# Fitting a minibinder to a VbhA antitoxin domain

A phenylalanine juts from a helix of our target, an antitoxin VbhA domain-containing protein from Alphaproteobacteria. Small residues and a second phenylalanine follow it along that helix, and neighboring helices complete the site.

The target sequence: MPPTPRPAISNEERSRREQEVGFARGSVHFKGGVLSEAVEQLSARYVGGEIDSDELTAAILVAESTRTTAITR

The starting design, a 90-residue minibinder: SKEEKVEFMLELVDFIKEKEKELGRPLDFKDEKVIEELKKFAEEKGYPEAAKKIEEFYEVVKKRGELNKGIKFNIWLAFKLFLVAFYLNQ

Folding the sequences together gives this model.
Amino acid sequence: MPPTPRPAISNEERSRREQEVGFARGSVHFKGGVLSEAVEQLSARYVGGEIDSDELTAAILVAESTRTTAITR
Amino acid sequence: SKEEKVEFMLELVDFIKEKEKELGRPLDFKDEKVIEELKKFAEEKGYPEAAKKIEEFYEVVKKRGELNKGIKFNIWLAFKLFLVAFYLNQ
């Protein structure tokens, strides 16, 4: 079984995704917020080509809804 | 409630996808008509707080847009994460 190709996307696409995530982070920081650790980790997977934009969106919403459930002690 | 906000965000994502399908192109977030349709959708669904955050995001993009002229990447990620930070988690 051949090894999985290391970038699933081109270097240009990875750079574009980095800029896209950076713009999103900057918009949140502009208003005084921060991206959660879970969102940052999922965004890194998107930038690396592991998941696409639709998968990222679904994963973020799932992660954020389950994260708030853990606060009910 | 958080579940209601998550459901609304899923509906909003679907609304955007349907609009892009009808147009045959990505929605242009710099287009004020697009922003007004999103705000109207949130208001009609009974979520005026979401409409307010949509407007706030548009103002952020306008202020930052002079520094980011010619952006070709999808700003819908920024839109979604902004709502997560300031609508869903508020």

That first ring is target F23. The binder's third helix and the following loop surround it, while the fourth helix lies across the site and the first reaches target L61. All structures and binding effects here are computed predictions, with no laboratory measurement behind them. Each mutant is built on, and compared with, the best design so far.

## Mutant 1

Is V84T+F86K harmful or helpful to the complex? Harmful, the prediction says. In the fourth helix, T84 keeps target I60 but loses target E64. Binder F86 rests against target V28, K31 and G33, whereas lysine offers only a hydrogen bond to K31's backbone, probably poor compensation for the lost nonpolar surface.

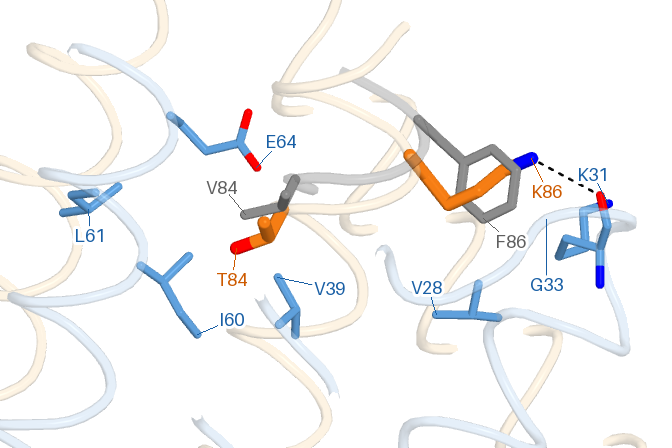
V84T+F86K, with old side chains gray, new ones orange, and target residues including V28, K31 and I60 blue. Only one of the repeated predictions is pictured each time, with dashes for its possible hydrogen bonds; the text follows the consensus of the predictions, so the two can differ.

## Mutant 2

Is I71R+N74D bad news for binding? No, good news: predicted binding rises, and both loop substitutions carry forward. Arginine leans on target F23 as isoleucine did, and position 74 still only grazes target E20. Elsewhere, binder V6 gains target S65 and binder R64 loses a hydrogen bond to F23's backbone. These contacts don't clearly explain the gain.

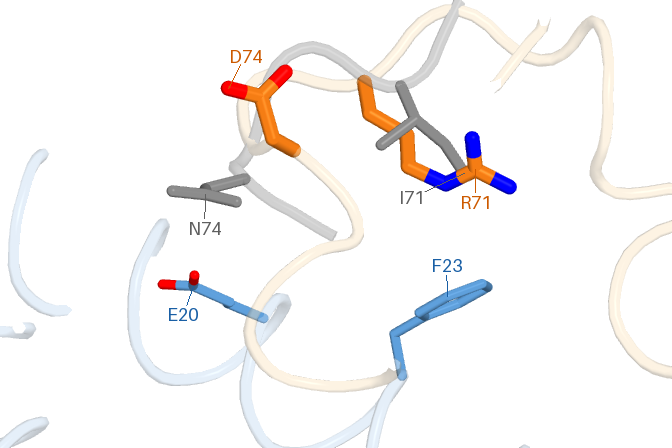
I71R+N74D beside target E20 and F23.

## Mutant 3

Does R64E+K72L+A78G hold onto the target as well as before? No, its modelled hold is far weaker. In the third helix, R64 lies against target G26 and F30 and hydrogen-bonds to target S27; glutamate touches only target F23. Glycine at 78 removes a methyl group nestled against target F23 and A24. Either loss could matter, while loop position 72 remains peripheral.

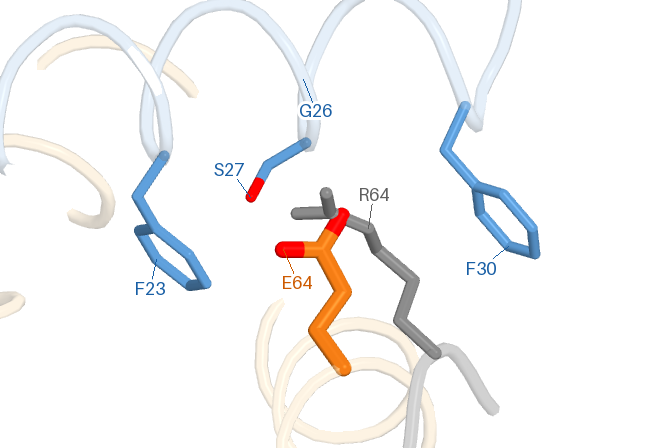
R64E with target F23, G26, S27 and F30.

## Mutant 4

Does binding drop with K2Y+R64F+F86Y? Yes, it is predicted to drop sharply. In the first helix, Y2 adds hydrogen bonds to target E64 and R67. But binder F64 cannot hydrogen-bond to target S27, and binder Y86 abandons target V28 and G33 while bonding to target K31's backbone. Extra hydrogen bonds don't guarantee a better design.

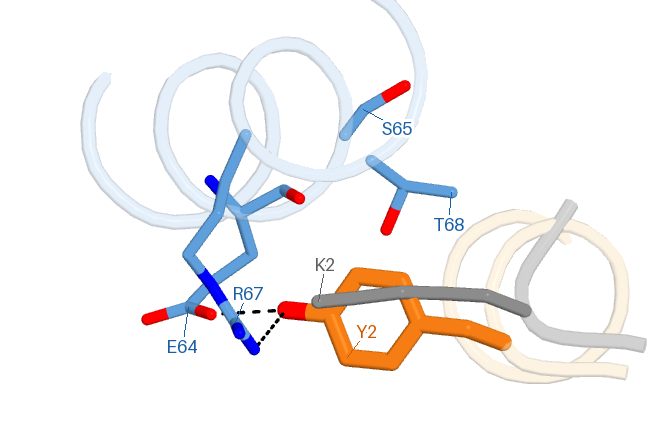
K2Y near target E64, R67 and T68.

## Mutant 5

Does E56Y+R64M compromise binding? Yes, computed binding is compromised. In the third helix, E56 forms a salt bridge with target K31, whereas tyrosine finds no lasting contact. Binder M64 lies along target F23, G26 and S27 without arginine's hydrogen bond. Losing the charge pair is one plausible cost.

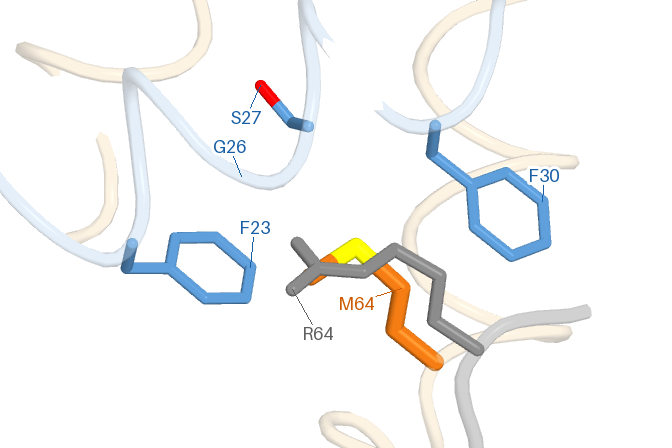
R64M beside target F23, G26, S27 and F30.

## Mutant 6

Is K17N+L77R+N89H harmful or helpful? Very harmful, by prediction. In the fourth helix, L77 sits against target E20, V21 and L56. Arginine forms salt bridges with target E13 and E20, but leaves both nonpolar partners and approaches the target's positive R17. Binder N17 also forfeits a salt bridge to target D54, while binder H89 preserves a hydrogen bond to target E64.

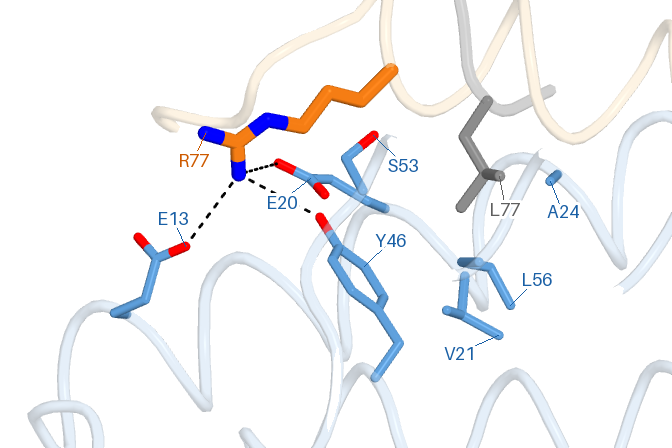
L77R among target E13, E20, V21, Y46 and L56.

## Mutant 7

Is M9F+R64Q+F86W bad news for binding? Yes, predicted binding suffers badly. Binder F9 still meets target L61, and binder Q64 keeps the hydrogen bond to target S27 but loses target G26 and F30. Tryptophan at 86 exchanges target V28 and G33 for G32, perhaps because it is too large for phenylalanine's place.

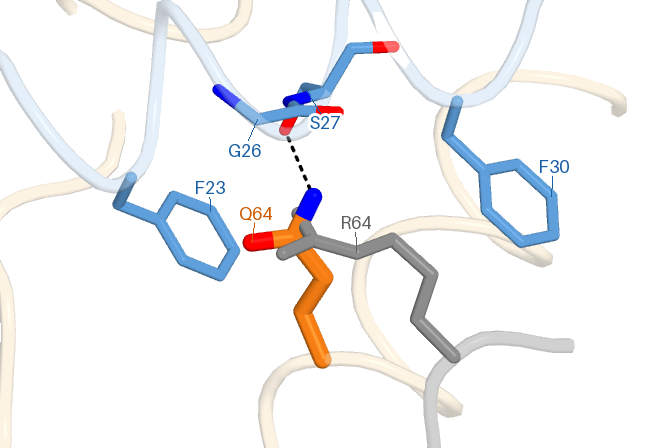
R64Q with target F23, G26, S27 and F30.

## Mutant 8

Does R64S+D74Q hold on as well as before? No, it is expected to hold less well. Serine at 64 makes no steady contact, apparently too short to reach target G26, S27 and F30. Binder position 74 hardly touches target E20 either way.

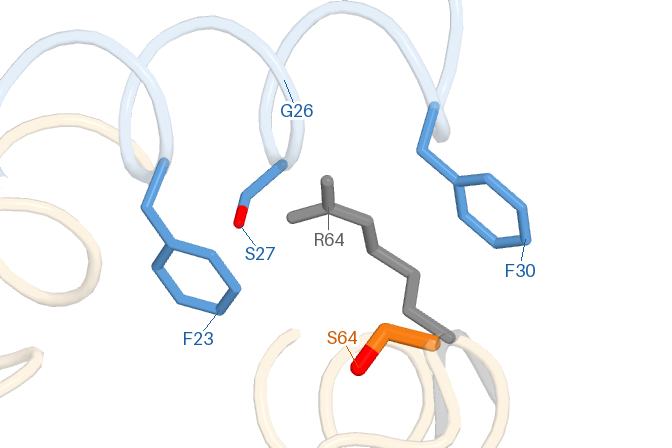
R64S opposite target G26, S27 and F30.

## Mutant 9

Does binding drop with M9L+R64M+I75Y? No, predicted binding holds steady, and the best design so far stays. Binder M64 spans target F23, G26, S27 and F30, and the loop's Y75 keeps contact with F23. Binder L9 nearly lets go of target L61, so gains and losses may cancel.

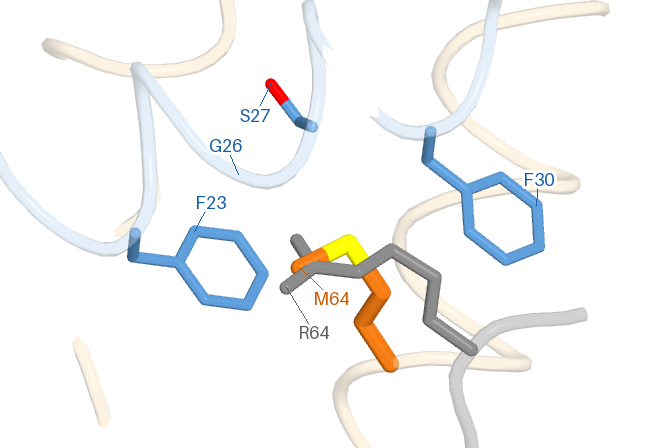
R64M alongside target F23, G26, S27 and F30.

## Mutant 10

Does V6S+E56F compromise binding? Yes, modelled binding weakens. In the first helix, serine largely gives up valine's contact with target S65. Phenylalanine at 56 cannot form the salt bridge to target K31, echoing the loss in mutant 5.

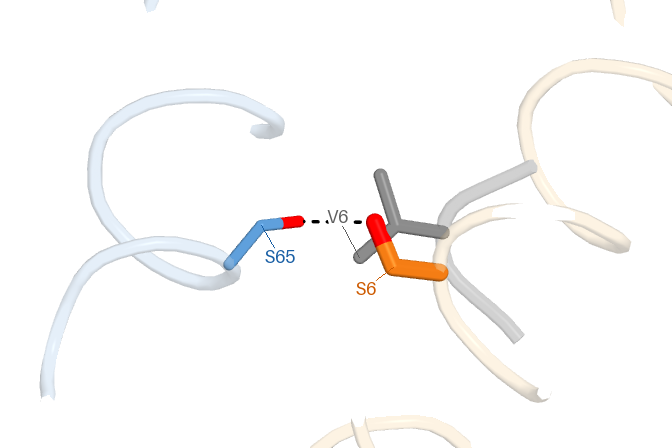
V6S near target S65.

## Mutant 11

Is V13I+R64M+I75F harmful or helpful? Helpful in the prediction, and all three substitutions carry forward. Binder M64 gives up arginine's hydrogen bond but covers target F23, G26, S27 and F30. A flexible, nonpolar chain plausibly suits this patch of small residues between two rings. Binder F75 brings its own ring against target F23, while binder I13 only brushes target T57 and L61.

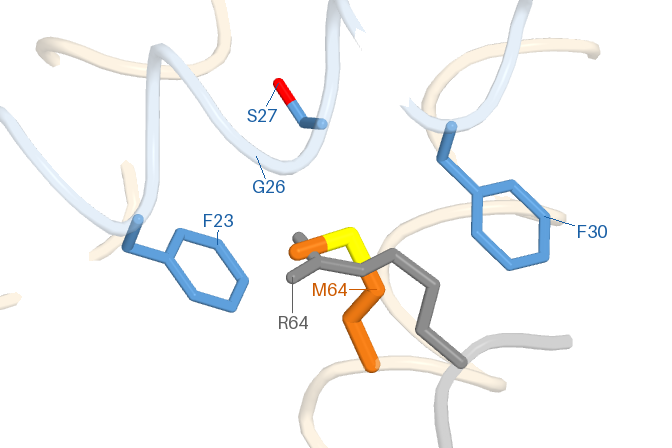
R64M with target F23, G26, S27 and F30.

## Mutant 12

Is E56K+K72E+F86V bad news for binding? Yes, computed binding suffers greatly. Binder K56 puts a positive charge beside target K31, and binder E72 loses lysine's contact with target R16. Valine at 86 seems too short for target V28, K31 and G33, and loses them all.

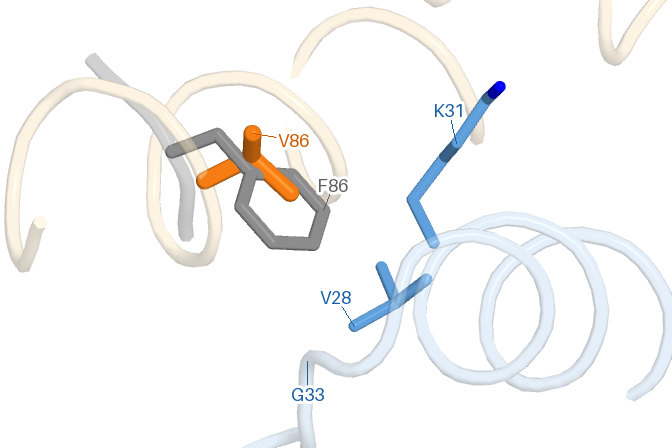
F86V opposite target V28, K31 and G33.

## Mutant 13

Does M64R+F75I hold on as well as before? No, its predicted hold is weaker, even though binder R64 hydrogen-bonds to target S27 and the backbone of target F23, and binder I75 still touches F23. This mutant undoes mutant 11 except for V13I, so it supports M64 and F75 as a pair without separating their contributions.

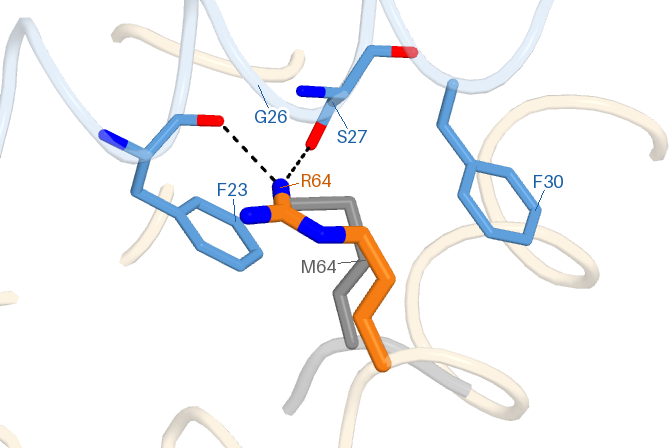
M64R beside target F23, G26, S27 and F30.

## Mutant 14

Does binding drop with F82L+F86N? Yes, modelled binding drops steeply. In the fourth helix, L82 keeps target S27 and K31 and adds target V28. Binder N86, however, replaces the ring's contacts with a hydrogen bond to K31's backbone, the same exchange lysine makes in mutant 1.

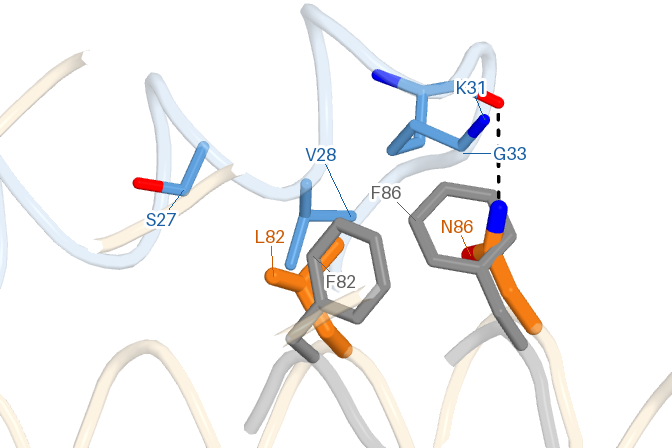
F82L+F86N with target S27, V28, K31 and G33.

## Mutant 15

Does V60L+K72W+L77Y compromise binding? Yes, severely, according to the prediction. Binder Y77 adds contacts, including a hydrogen bond to target S43. Yet binder L60 loses target K31, binder W72 loses target R16, and the unchanged M64 parts from target G26, S27 and F30. The added bulk may push the third helix out of place.

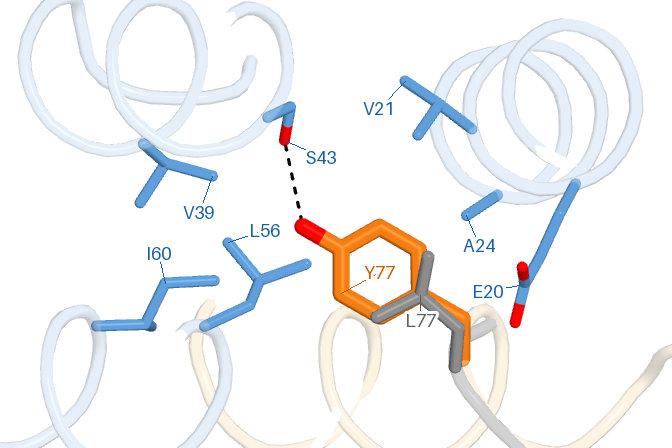
L77Y among target E20, V21, S43, L56 and I60.

## Mutant 16

Is D74E+F86I harmful or helpful? Harmful, as modelled. Binder E74 eases a like-charge encounter with target E20, while binder I86 keeps target V28 and K31 but misses target G33. Being nonpolar may not be enough at 86 without the ring's reach.

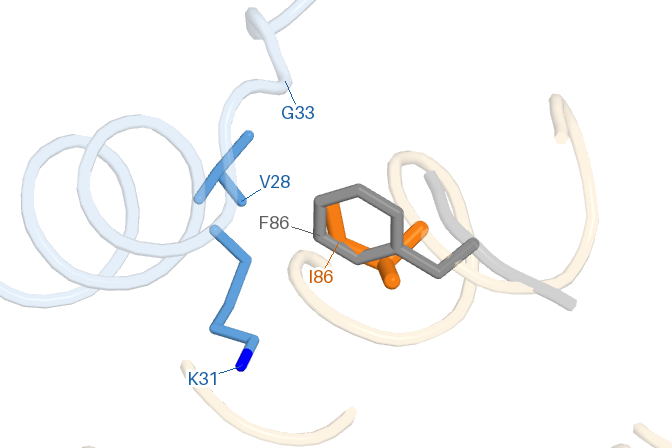
F86I beside target V28, K31 and G33.

## Mutant 17

Is L10F+F86W bad news for binding? Yes, predicted binding falls a long way. In the first helix, F10 retains leucine's contact with target L61. Binder W86 touches target K31, G32 and G33 but again loses target V28, which suggests an upper limit on size here.

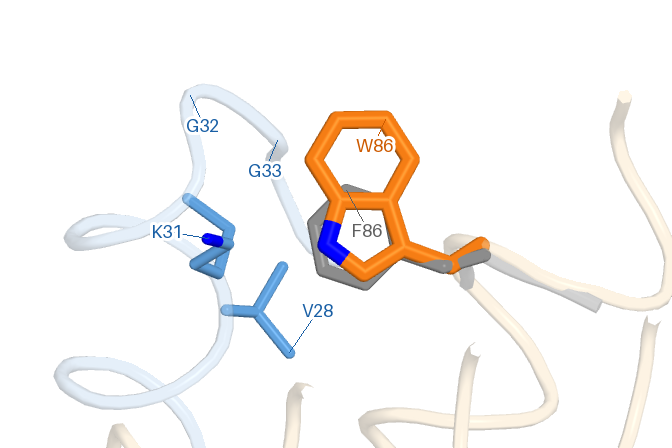
F86W with target V28, K31, G32 and G33.

## Mutant 18

Does V61N+F75R+A85I hold on as well as before? No, its computed hold loosens. Binder N61 mostly withdraws from target F23, and binder R75 sets a charged side chain against that ring. Binder I85 still meets target V28. Poorer nonpolar cover for F23 is a possible cause, though nothing isolates it.

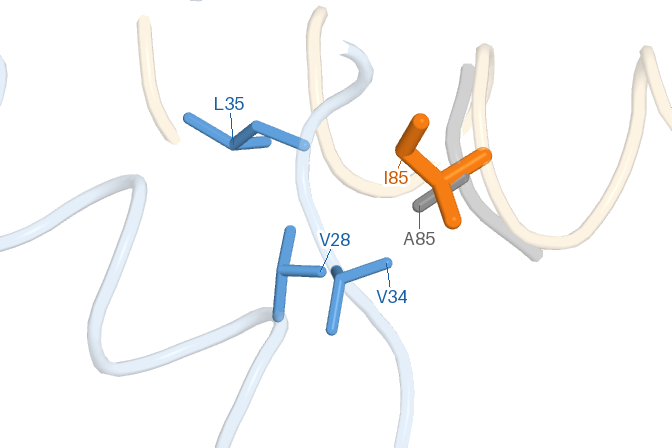
A85I near target V28, V34 and L35.

## Mutant 19

Does binding drop with E3K+F79L? No, predicted binding climbs, and both substitutions are kept. Neither position, in the first and fourth helices respectively, has a lasting target contact before or after. Elsewhere, binder E56 regains its salt bridge to target K31 and binder E66 settles against target F23. The effect is presumably indirect, perhaps a small adjustment of the binder's fold.

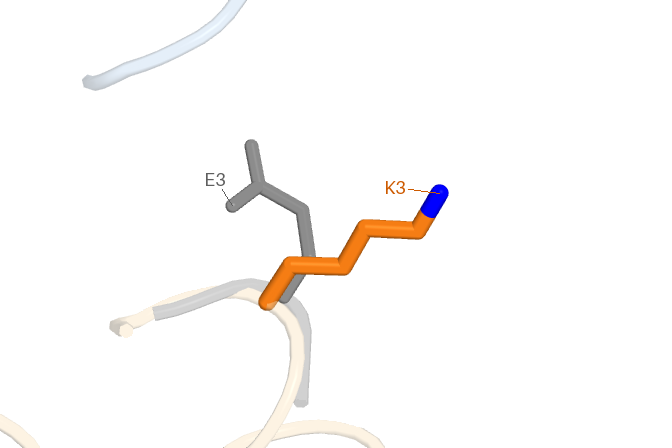
E3K, with no target residue close enough to draw.

## What this target wants from a binder

Mutant 19 is the best design overall, with far better predicted binding than the start. It carries E3K+V13I+R64M+I71R+N74D+I75F+F79L.

The final sequence: SKKEKVEFMLELIDFIKEKEKELGRPLDFKDEKVIEELKKFAEEKGYPEAAKKIEEFYEVVKKMGELNKGRKFDFWLALKLFLVAFYLNQ

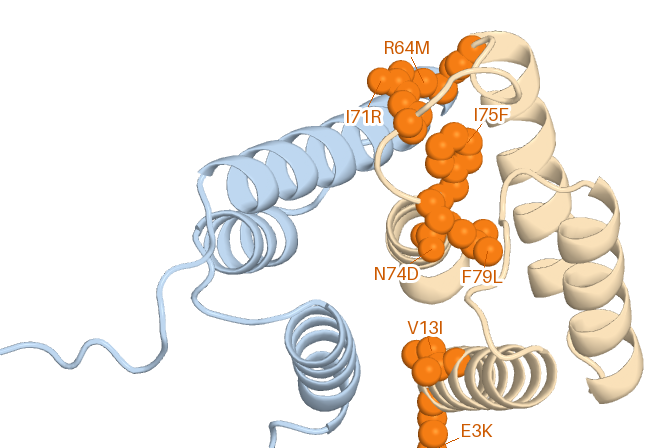
The final complex, with the target pale blue, the binder pale orange and side chains that differ from the start as orange spheres.

Every mutant combines substitutions, so preferences at single positions are inferences. Around target F23, the predictions favor nonpolar cover from binder V61, F73 and F75, with M64 stretching toward target F30. Methionine at 64 and phenylalanine at 75 together outperform arginine and isoleucine, despite making fewer hydrogen bonds. Nearby, they favor glutamate at binder position 56, opposite target K31.

Along the fourth helix, the predictions favor closely fitted nonpolar side chains: L77 against target V21 and L56, little A78 against target F23 and A24, L81 against target L35 and V39, and F86 across target V28, K31 and G33. Every mutant that replaces F86 fares worse, whether the newcomer is polar, aliphatic or another aromatic.

The changes to avoid, by these predictions, are charge or extra bulk at binder position 77, shorter polar residues at 64, loss of the acid at 56, and trading a well-seated ring for a hydrogen bond.